Student: How does a binder grip a surface where greasy methionines, leucines and aromatic rings lie beside polar and charged groups? That is the problem posed by this site on DNA recombination-mediator protein A from Cyanophyceae.

The target sequence: MSQQSLDTITISDPSLDTLTQELAVIQQISSRRIALLGSRHVPIMHQQLIEMMSYALVLAGNRLLTSGAIGTNSAAIKGAMRADSNLLTVILPQSLSRQPQESRNQLEKVVHLIENTKNDHLSLGEASALCNSEIISRCDQLICFAFHDSNTLLQTCQEAEEQRKIVTLFYFD

The starting minibinder: MKESNVEIEVYPKEKEVIEEADEFSFSFPLPLNKKILALYARVLAIIARSSGLDFEIDIWYVKDGDKIYVRINIEFLR

Folding the sequences together gives this model.
């Protein structure tokens, strides 16, 4: 017998089913806030994977938070907007005008865009660190895609864990 | 029940697929890269466990000149 997954078979108590249905009604009133962050330099096929995850999470009713960099964040934006633009929030480390033209074209279509103009005087690295901390403070869960990437993303994941967020790290060398 | 249903079909010959808004398609050149497939399987597992969405996975081969790719199509069911 191969890997017939126990994940696809659930045995449940009828009273548990009733409780689950009651909780589902409550959950329809609120949704989880998921931050999706990661590397800027991501192969195109992996960007499609990130887009699919973002699409599925937003289609399921979650609120998605990300930043405005190329690569992972851009793919997350694309997927979220395919599902429901109103559930996507993008927080920029600086003003929109400081973003590269390719990023501005996408970001101008975002319904809930937050600019950190107060940080325009900082280096992009400093501003990005503050922005990531802001995104983490607003989420219940962080999903991170780190490809060949720096300690900065791993430090962001560590910060989220220290704040007791649910952290899922996809690390690919 | 809030578990996702995942259906997998493998076609022995090329299948024509037209992507829609709820569909995503990926092509993997042969020989298959185990690290990349593990990443994709893990992402799909998280979607299945976290979203409650049903989805179908179709797998087939595509020949492009002398190269053969494994194509995987994922369709989310609303």
């Amino acid at each position: 017998m191969s890997q017939q997954s126990l994940d696809t078979i659930t045995i449940s108590d009828p009273s548990l089913d009733t409780l689950t249905q009651e909780l589902a009604v409550i959950q329809q009133i609120s949704s989880r806030r998921i931050a999706l962050l990661g590397s800027r330099h991501v192969p195109i096929m992996h960007q499609q994977l990130i887009e699919m995850m973002s699409y599925a999470l937003v289609l399921a009713g979650n609120r998605l938070l990300t930043s405005g960099a190329i690569g992972t964040n851009s793919a997350a934006i694309k997927g979220a907007m395919r599902a429901d633009s109103n559930l996507l929030t993008v927080i920029l480390p600086q003003s929109l005008s400081r973003q590269p033209q390719e990023s501005r074209n996408q970001l101008e279509k975002v319904v809930h865009l937050i600019e950190n103009t107060k940080n325009d005087h900082l280096s992009l690295g400093e501003a990005s660190a503050l922005c990531n901390s802001e995104i983490i403070s607003r989420c219940d869960q962080l999903i991170c895609f780190a490809f060949h990437d720096s300690n900065t993303l791993l430090q962001t994941c560590q910060e989220a864990e220290e704040q007791r967020k649910i952290v899922t790290l996809f690390y690919f060398d | 029940m809030k578990e996702s249903n995942v259906e997998i079909e493998v076609y022995p010959k090329e299948k024509e697929v037209i992507e829609e808004a709820d569909e995503f398609s990926f092509s993997f050149p042969l020989p298959l890269n185990k690290k990349i497939l593990a990443l994709y399987a893990r992402v799909l597992a998280i979607i299945a466990r976290s979203s409650g969405l049903d989805f179908e996975i179709d797998i087939w081969y595509v020949k492009d000149g002398d190269k053969i790719y494994v194509r995987i199509n994922i369709e989310f069911l609303r």

Tutor: It has to cover the nonpolar surface without stranding polar groups away from water or a partner. All structures and binding outcomes here are computed predictions, not measurements. Each round makes replacements in the template, the best design so far.

Student: What does F24Y/I36Y/F76P do to the binder?

Tutor: It comes out far behind in the prediction. Binder F24 originally lies against target E51, M52, Y55 and R82, I36 against target H46, and F76 against target M52, Y55 and A56. The variant cannot be placed reliably. Proline may disrupt its strand, but no single replacement can be blamed.

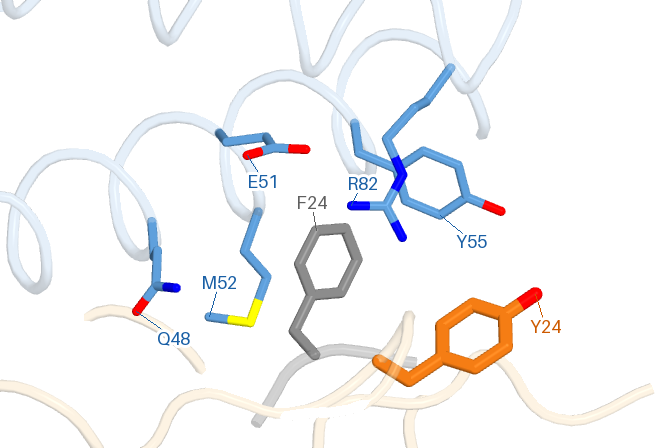
F24Y is shown near target E51, M52, Y55 and R82, with the old side chain gray, the new one orange and target residues blue. Dashes in these pictures mark polar contacts in a single prediction; some don't hold up in repeat predictions, and the text doesn't count them.

Student: And A21K/F24L/R78M?

Tutor: That is predicted to be very harmful. Besides removing the F24 ring, it alters binder A21, whose backbone hydrogen-bonds to target R82, and binder R78, which touches target L59. No dependable pose emerges, and the three effects cannot be separated.

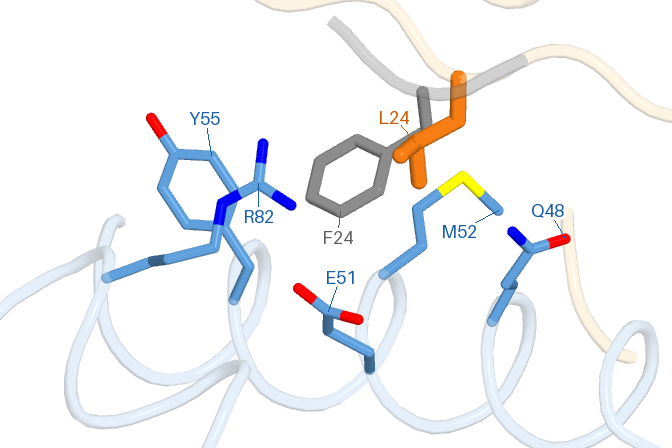
F24L is overlaid on the earlier pose beside target M52, Y55 and R82.

Student: What about F26M alone?

Tutor: It falls far behind in the prediction. From the binder's second strand, F26 rests on target Q48, L49 and M52. The variant's placement is uncertain, but methionine is also nonpolar, so the ring's shape probably matters.

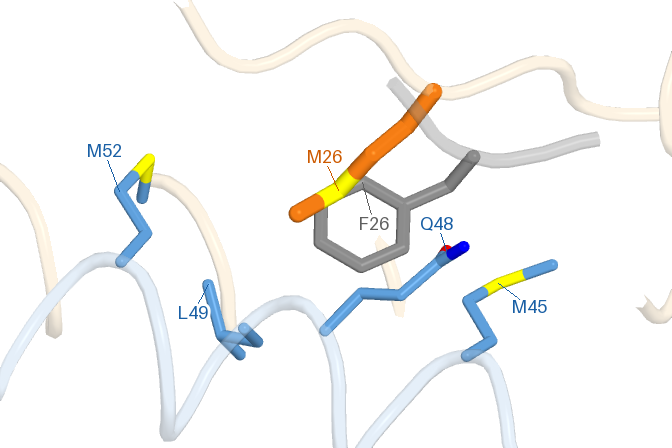
F26M appears with target M45, Q48, L49 and M52.

Student: How does F24Q fare?

Tutor: It is predicted to be harmful. There is no trustworthy pose, but a polar amide presumably covers target M52 and Y55 less well than a phenyl ring.

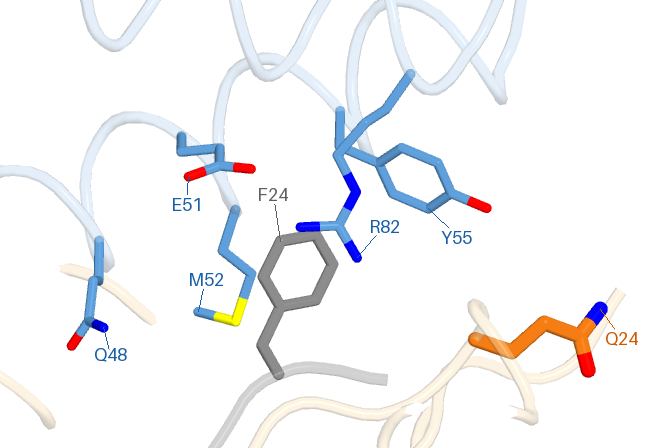
F24Q is overlaid on the earlier pose near target E51, M52 and Y55.

Student: And F26D?

Tutor: This one comes out far behind in the prediction, without a reliable pose. Burying a charge beside target L49 and M52 should be costly, though the methionine result suggests that losing the ring is damaging enough.

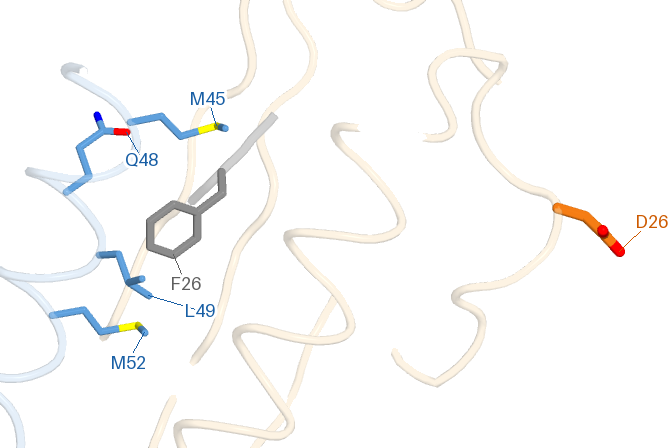
F26D is drawn against target Q48, L49 and M52.

Student: What happens with S51E?

Tutor: It is predicted to be very harmful. Serine, on the binder's helix, only grazes target A56 and A60. Glutamate may be too large or too charged for that spot, although the variant's position is unresolved.

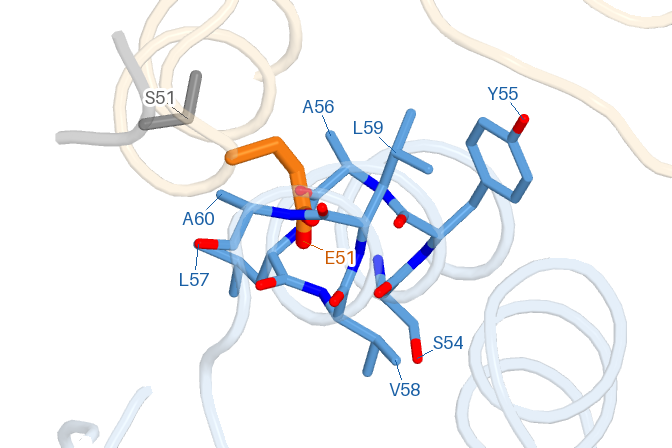
S51E is shown near target A56, L59 and A60.

Student: What about K13E?

Tutor: It is predicted to be harmless, finishing about level. The pose shifts, but neither residue in this binder loop keeps contact with the target. The template stays unchanged.

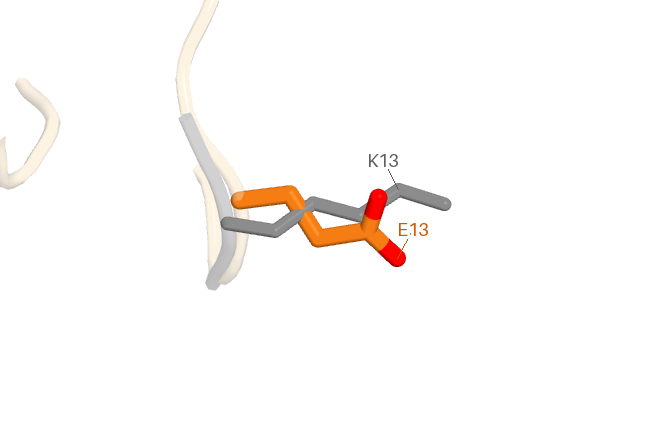
K13E is shown with no target residue close enough to draw.

Student: And F76H?

Tutor: It comes out behind in the prediction. Histidine hydrogen-bonds to target Y55 and touches L59, but gives up phenylalanine's packing on target M52 and A56. The binder shifts and finds contacts elsewhere, which apparently do not repay the lost nonpolar cover.

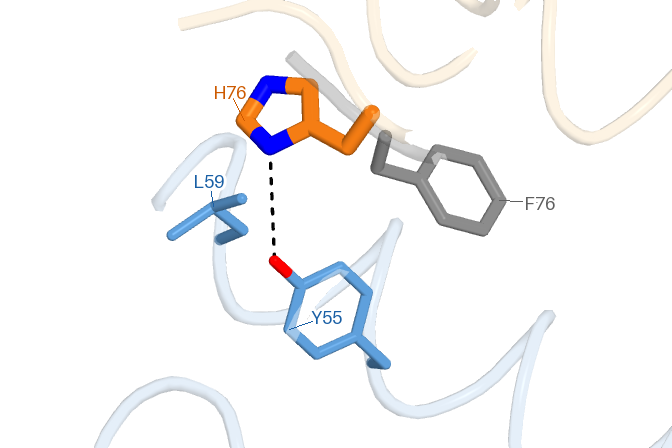
F76H appears beside target Y55 and L59.

Student: What does R49L do?

Tutor: It comes out ahead in the prediction and enters the template. Neither arginine nor leucine at this binder helix position touches the target steadily, so the contacts do not explain the gain.

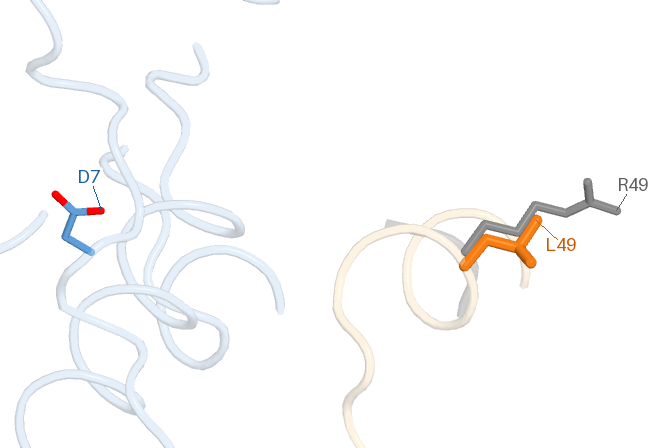
R49L is shown with target D7.

Student: How about F26Y/L39F/L44A?

Tutor: Together they are predicted to be very harmful. They add a hydroxyl to binder F26, enlarge L39 where it meets target L49, F170 and F172, and shorten L44 where it meets target M52. Crowding or a cavity could be responsible, but there is no reliable pose to inspect.

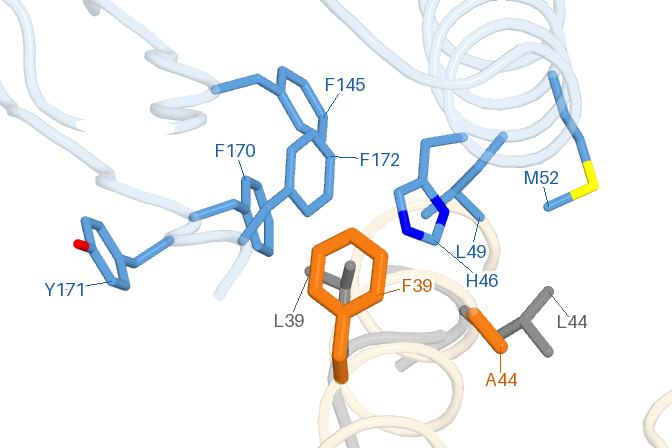
L39F/L44A is drawn among target L49, M52, F170 and F172.

Student: And F26M on this template?

Tutor: Again it lands far behind in the prediction, with no settled placement. R49L evidently does not make up for losing the ring.

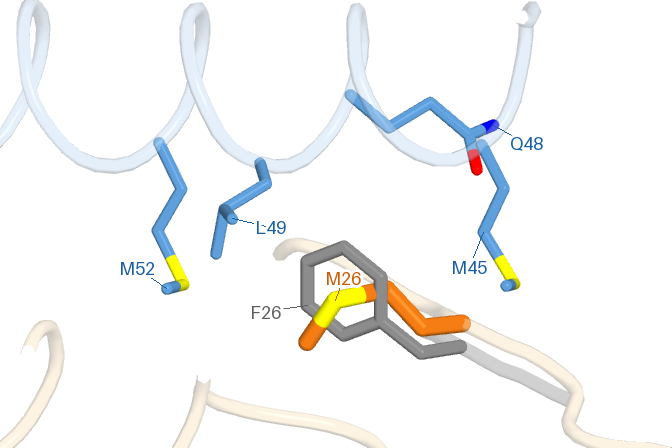
F26M is overlaid on the earlier pose by target M45, L49 and M52.

Student: What about D22M?

Tutor: That replacement is predicted to be harmful. Aspartate in this binder loop only brushes target Y55 and R82, while methionine settles against Y55. However, binder E20 loses its backbone hydrogen bond to target R82, and binder L39 and V43 lose target L49 and F145, respectively. The local gain seems outweighed.

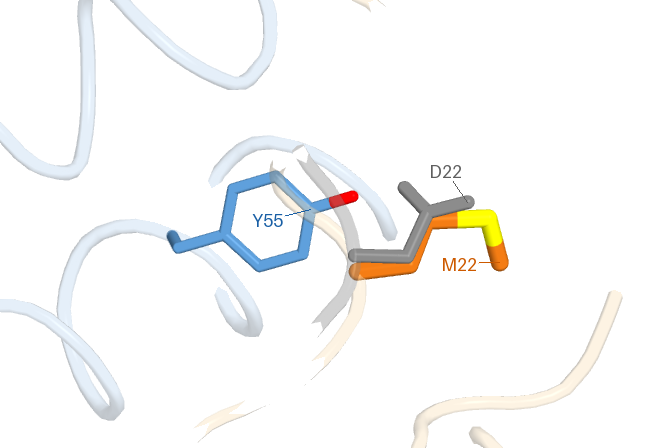
D22M appears next to target Y55.

Student: And I47M?

Tutor: It is predicted to be helpful and is carried forward. Isoleucine on the binder's helix touches target M53 and A56, and methionine reaches M52 as well. Binder S51 also gains packing on target A56, though binder L39, V43 and L44 each give up some contact. A flexible, unbranched chain may fit better among the target's methionines.

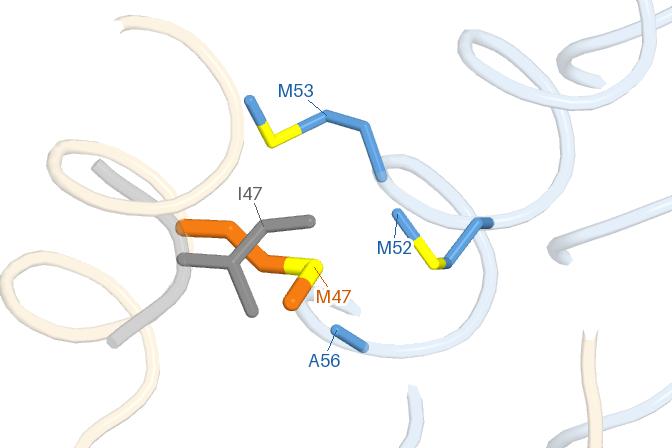
I47M is shown with target M52, M53 and A56.

Student: What comes of E3K/L30I/I46Y?

Tutor: It comes out ahead in the prediction, and all three join the template. Binder I46 touches target T168 and F170. Tyrosine keeps those, adds target I26, M53 and I143, and hydrogen-bonds to Q141 and T168. Binder L49 now meets target L23 too. Binder positions 3 and 30 make no lasting contact before or after, so tyrosine is the likeliest contributor, though this round does not isolate it.

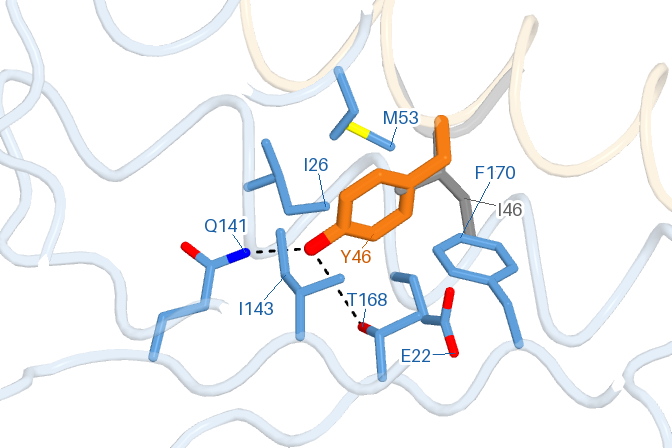
I46Y is drawn among target I26, M53, Q141, I143, T168 and F170.

Student: How does F24Y/V43A/S51Q do?

Tutor: It comes out far behind in the prediction and cannot be placed with confidence. It adds a hydroxyl to binder F24, trims V43 where it lies on target L49, F145 and F170, and enlarges S51 beside target A56. Any of these could contribute.

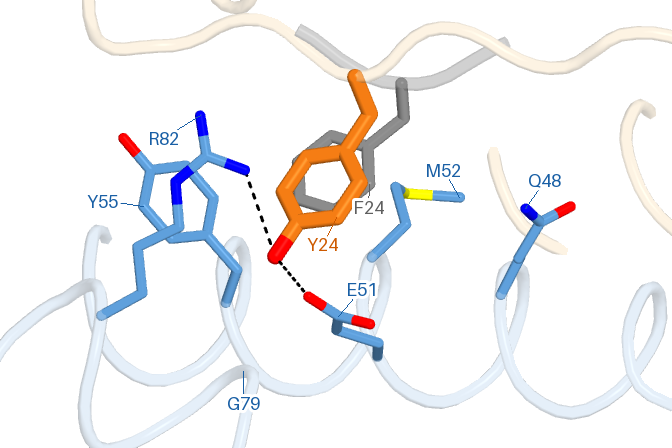
F24Y appears with target E51, M52, Y55 and R82.

Student: And F24Q on the present template?

Tutor: Once more it is predicted to be harmful. Glutamine loses the ring's contacts with target E51 and M52 and only skims Y55 and R82. The pose shifts, with binder F26 leaving target M45 for the vacated patch, and binder E20 and A21 lose their backbone hydrogen bonds to target R82. This suggests that F24 holds its strand in position.

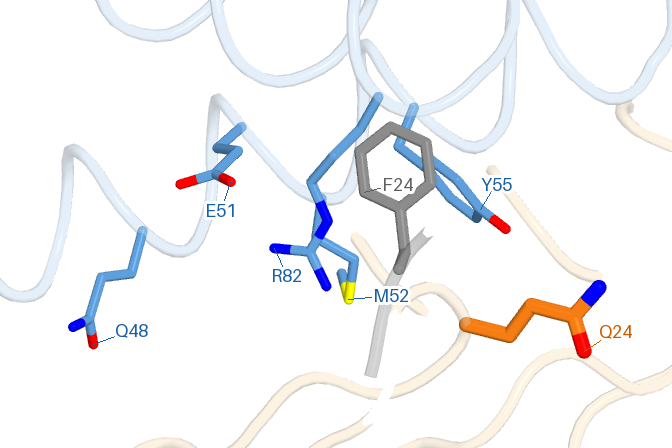
F24Q is shown near target M52, Y55 and R82.

Student: What about F28I?

Tutor: It falls behind in the prediction. Phenylalanine rests on target M45, which isoleucine hardly reaches. Binder F26, I36 and V43 also lose target M45, H46 and F145, respectively, so the shorter side chain may loosen the surrounding packing.

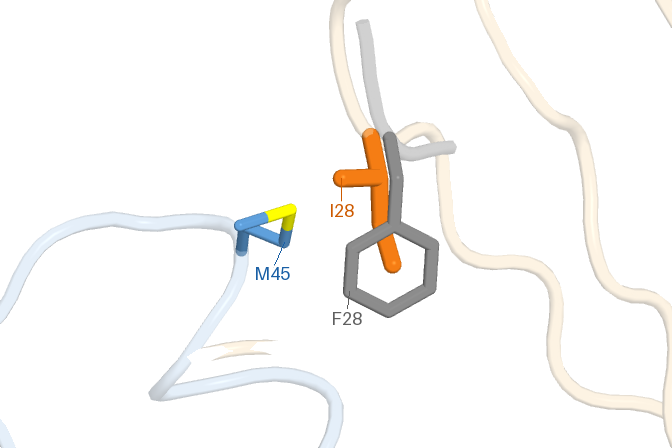
F28I appears beside target M45.

Student: And E7I?

Tutor: It is predicted to be harmless but brings no clear gain, so it is not kept. Neither residue holds a target contact. Elsewhere, binder L49 gains a backbone hydrogen bond to target Q27, while binder V43 loses target F145.

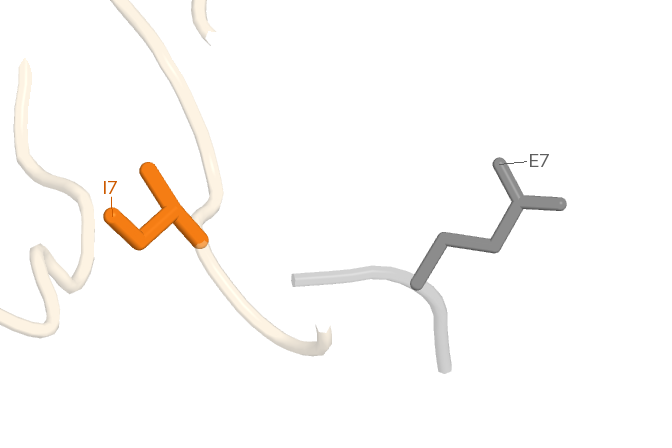
E7I is shown with no target residue within drawing range.

Student: Which design is best overall?

Tutor: The one carrying E3K/L30I/I46Y/I47M/R49L, which comes out far ahead of the start in the prediction and has a confidently modelled interface.

Its sequence: MKKSNVEIEVYPKEKEVIEEADEFSFSFPIPLNKKILALYARVLAYMALSSGLDFEIDIWYVKDGDKIYVRINIEFLR

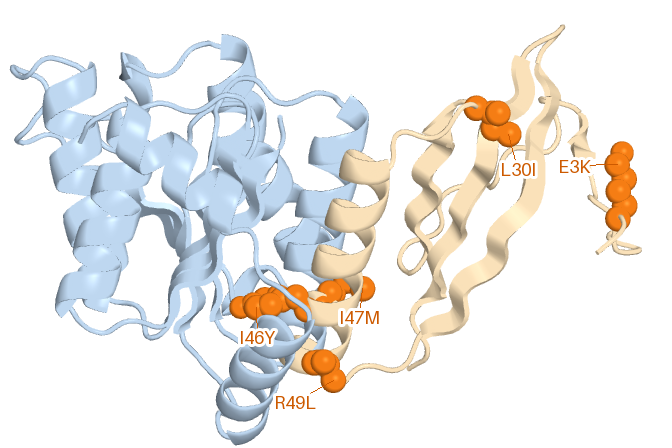
The final complex shows the target in pale blue, the binder in pale orange and the changed side chains as orange spheres.

Student: So what does this target want from a binder?

Tutor: The predictions favor phenylalanines at binder positions 24, 26, 28 and 76, covering the target's helical surface from M45 to A56, with nearby backbone hydrogen bonds to target R82.

On the binder's helix, they favor methionine at 47 against target M52, M53 and A56, and leucine over arginine at 49. Tyrosine at 46 offers a ring for target F170 and a hydroxyl for the polar groups nearby, though its support comes from a combined replacement. Binder Y40, R42 and V43 also carry the modelled interface, but none is varied alone.

The predictions argue against trading those phenylalanines for the polar or aliphatic side chains tried, against glutamate in place of the small serine at binder position 51, and against methionine at 22, where a new contact comes at the cost of others.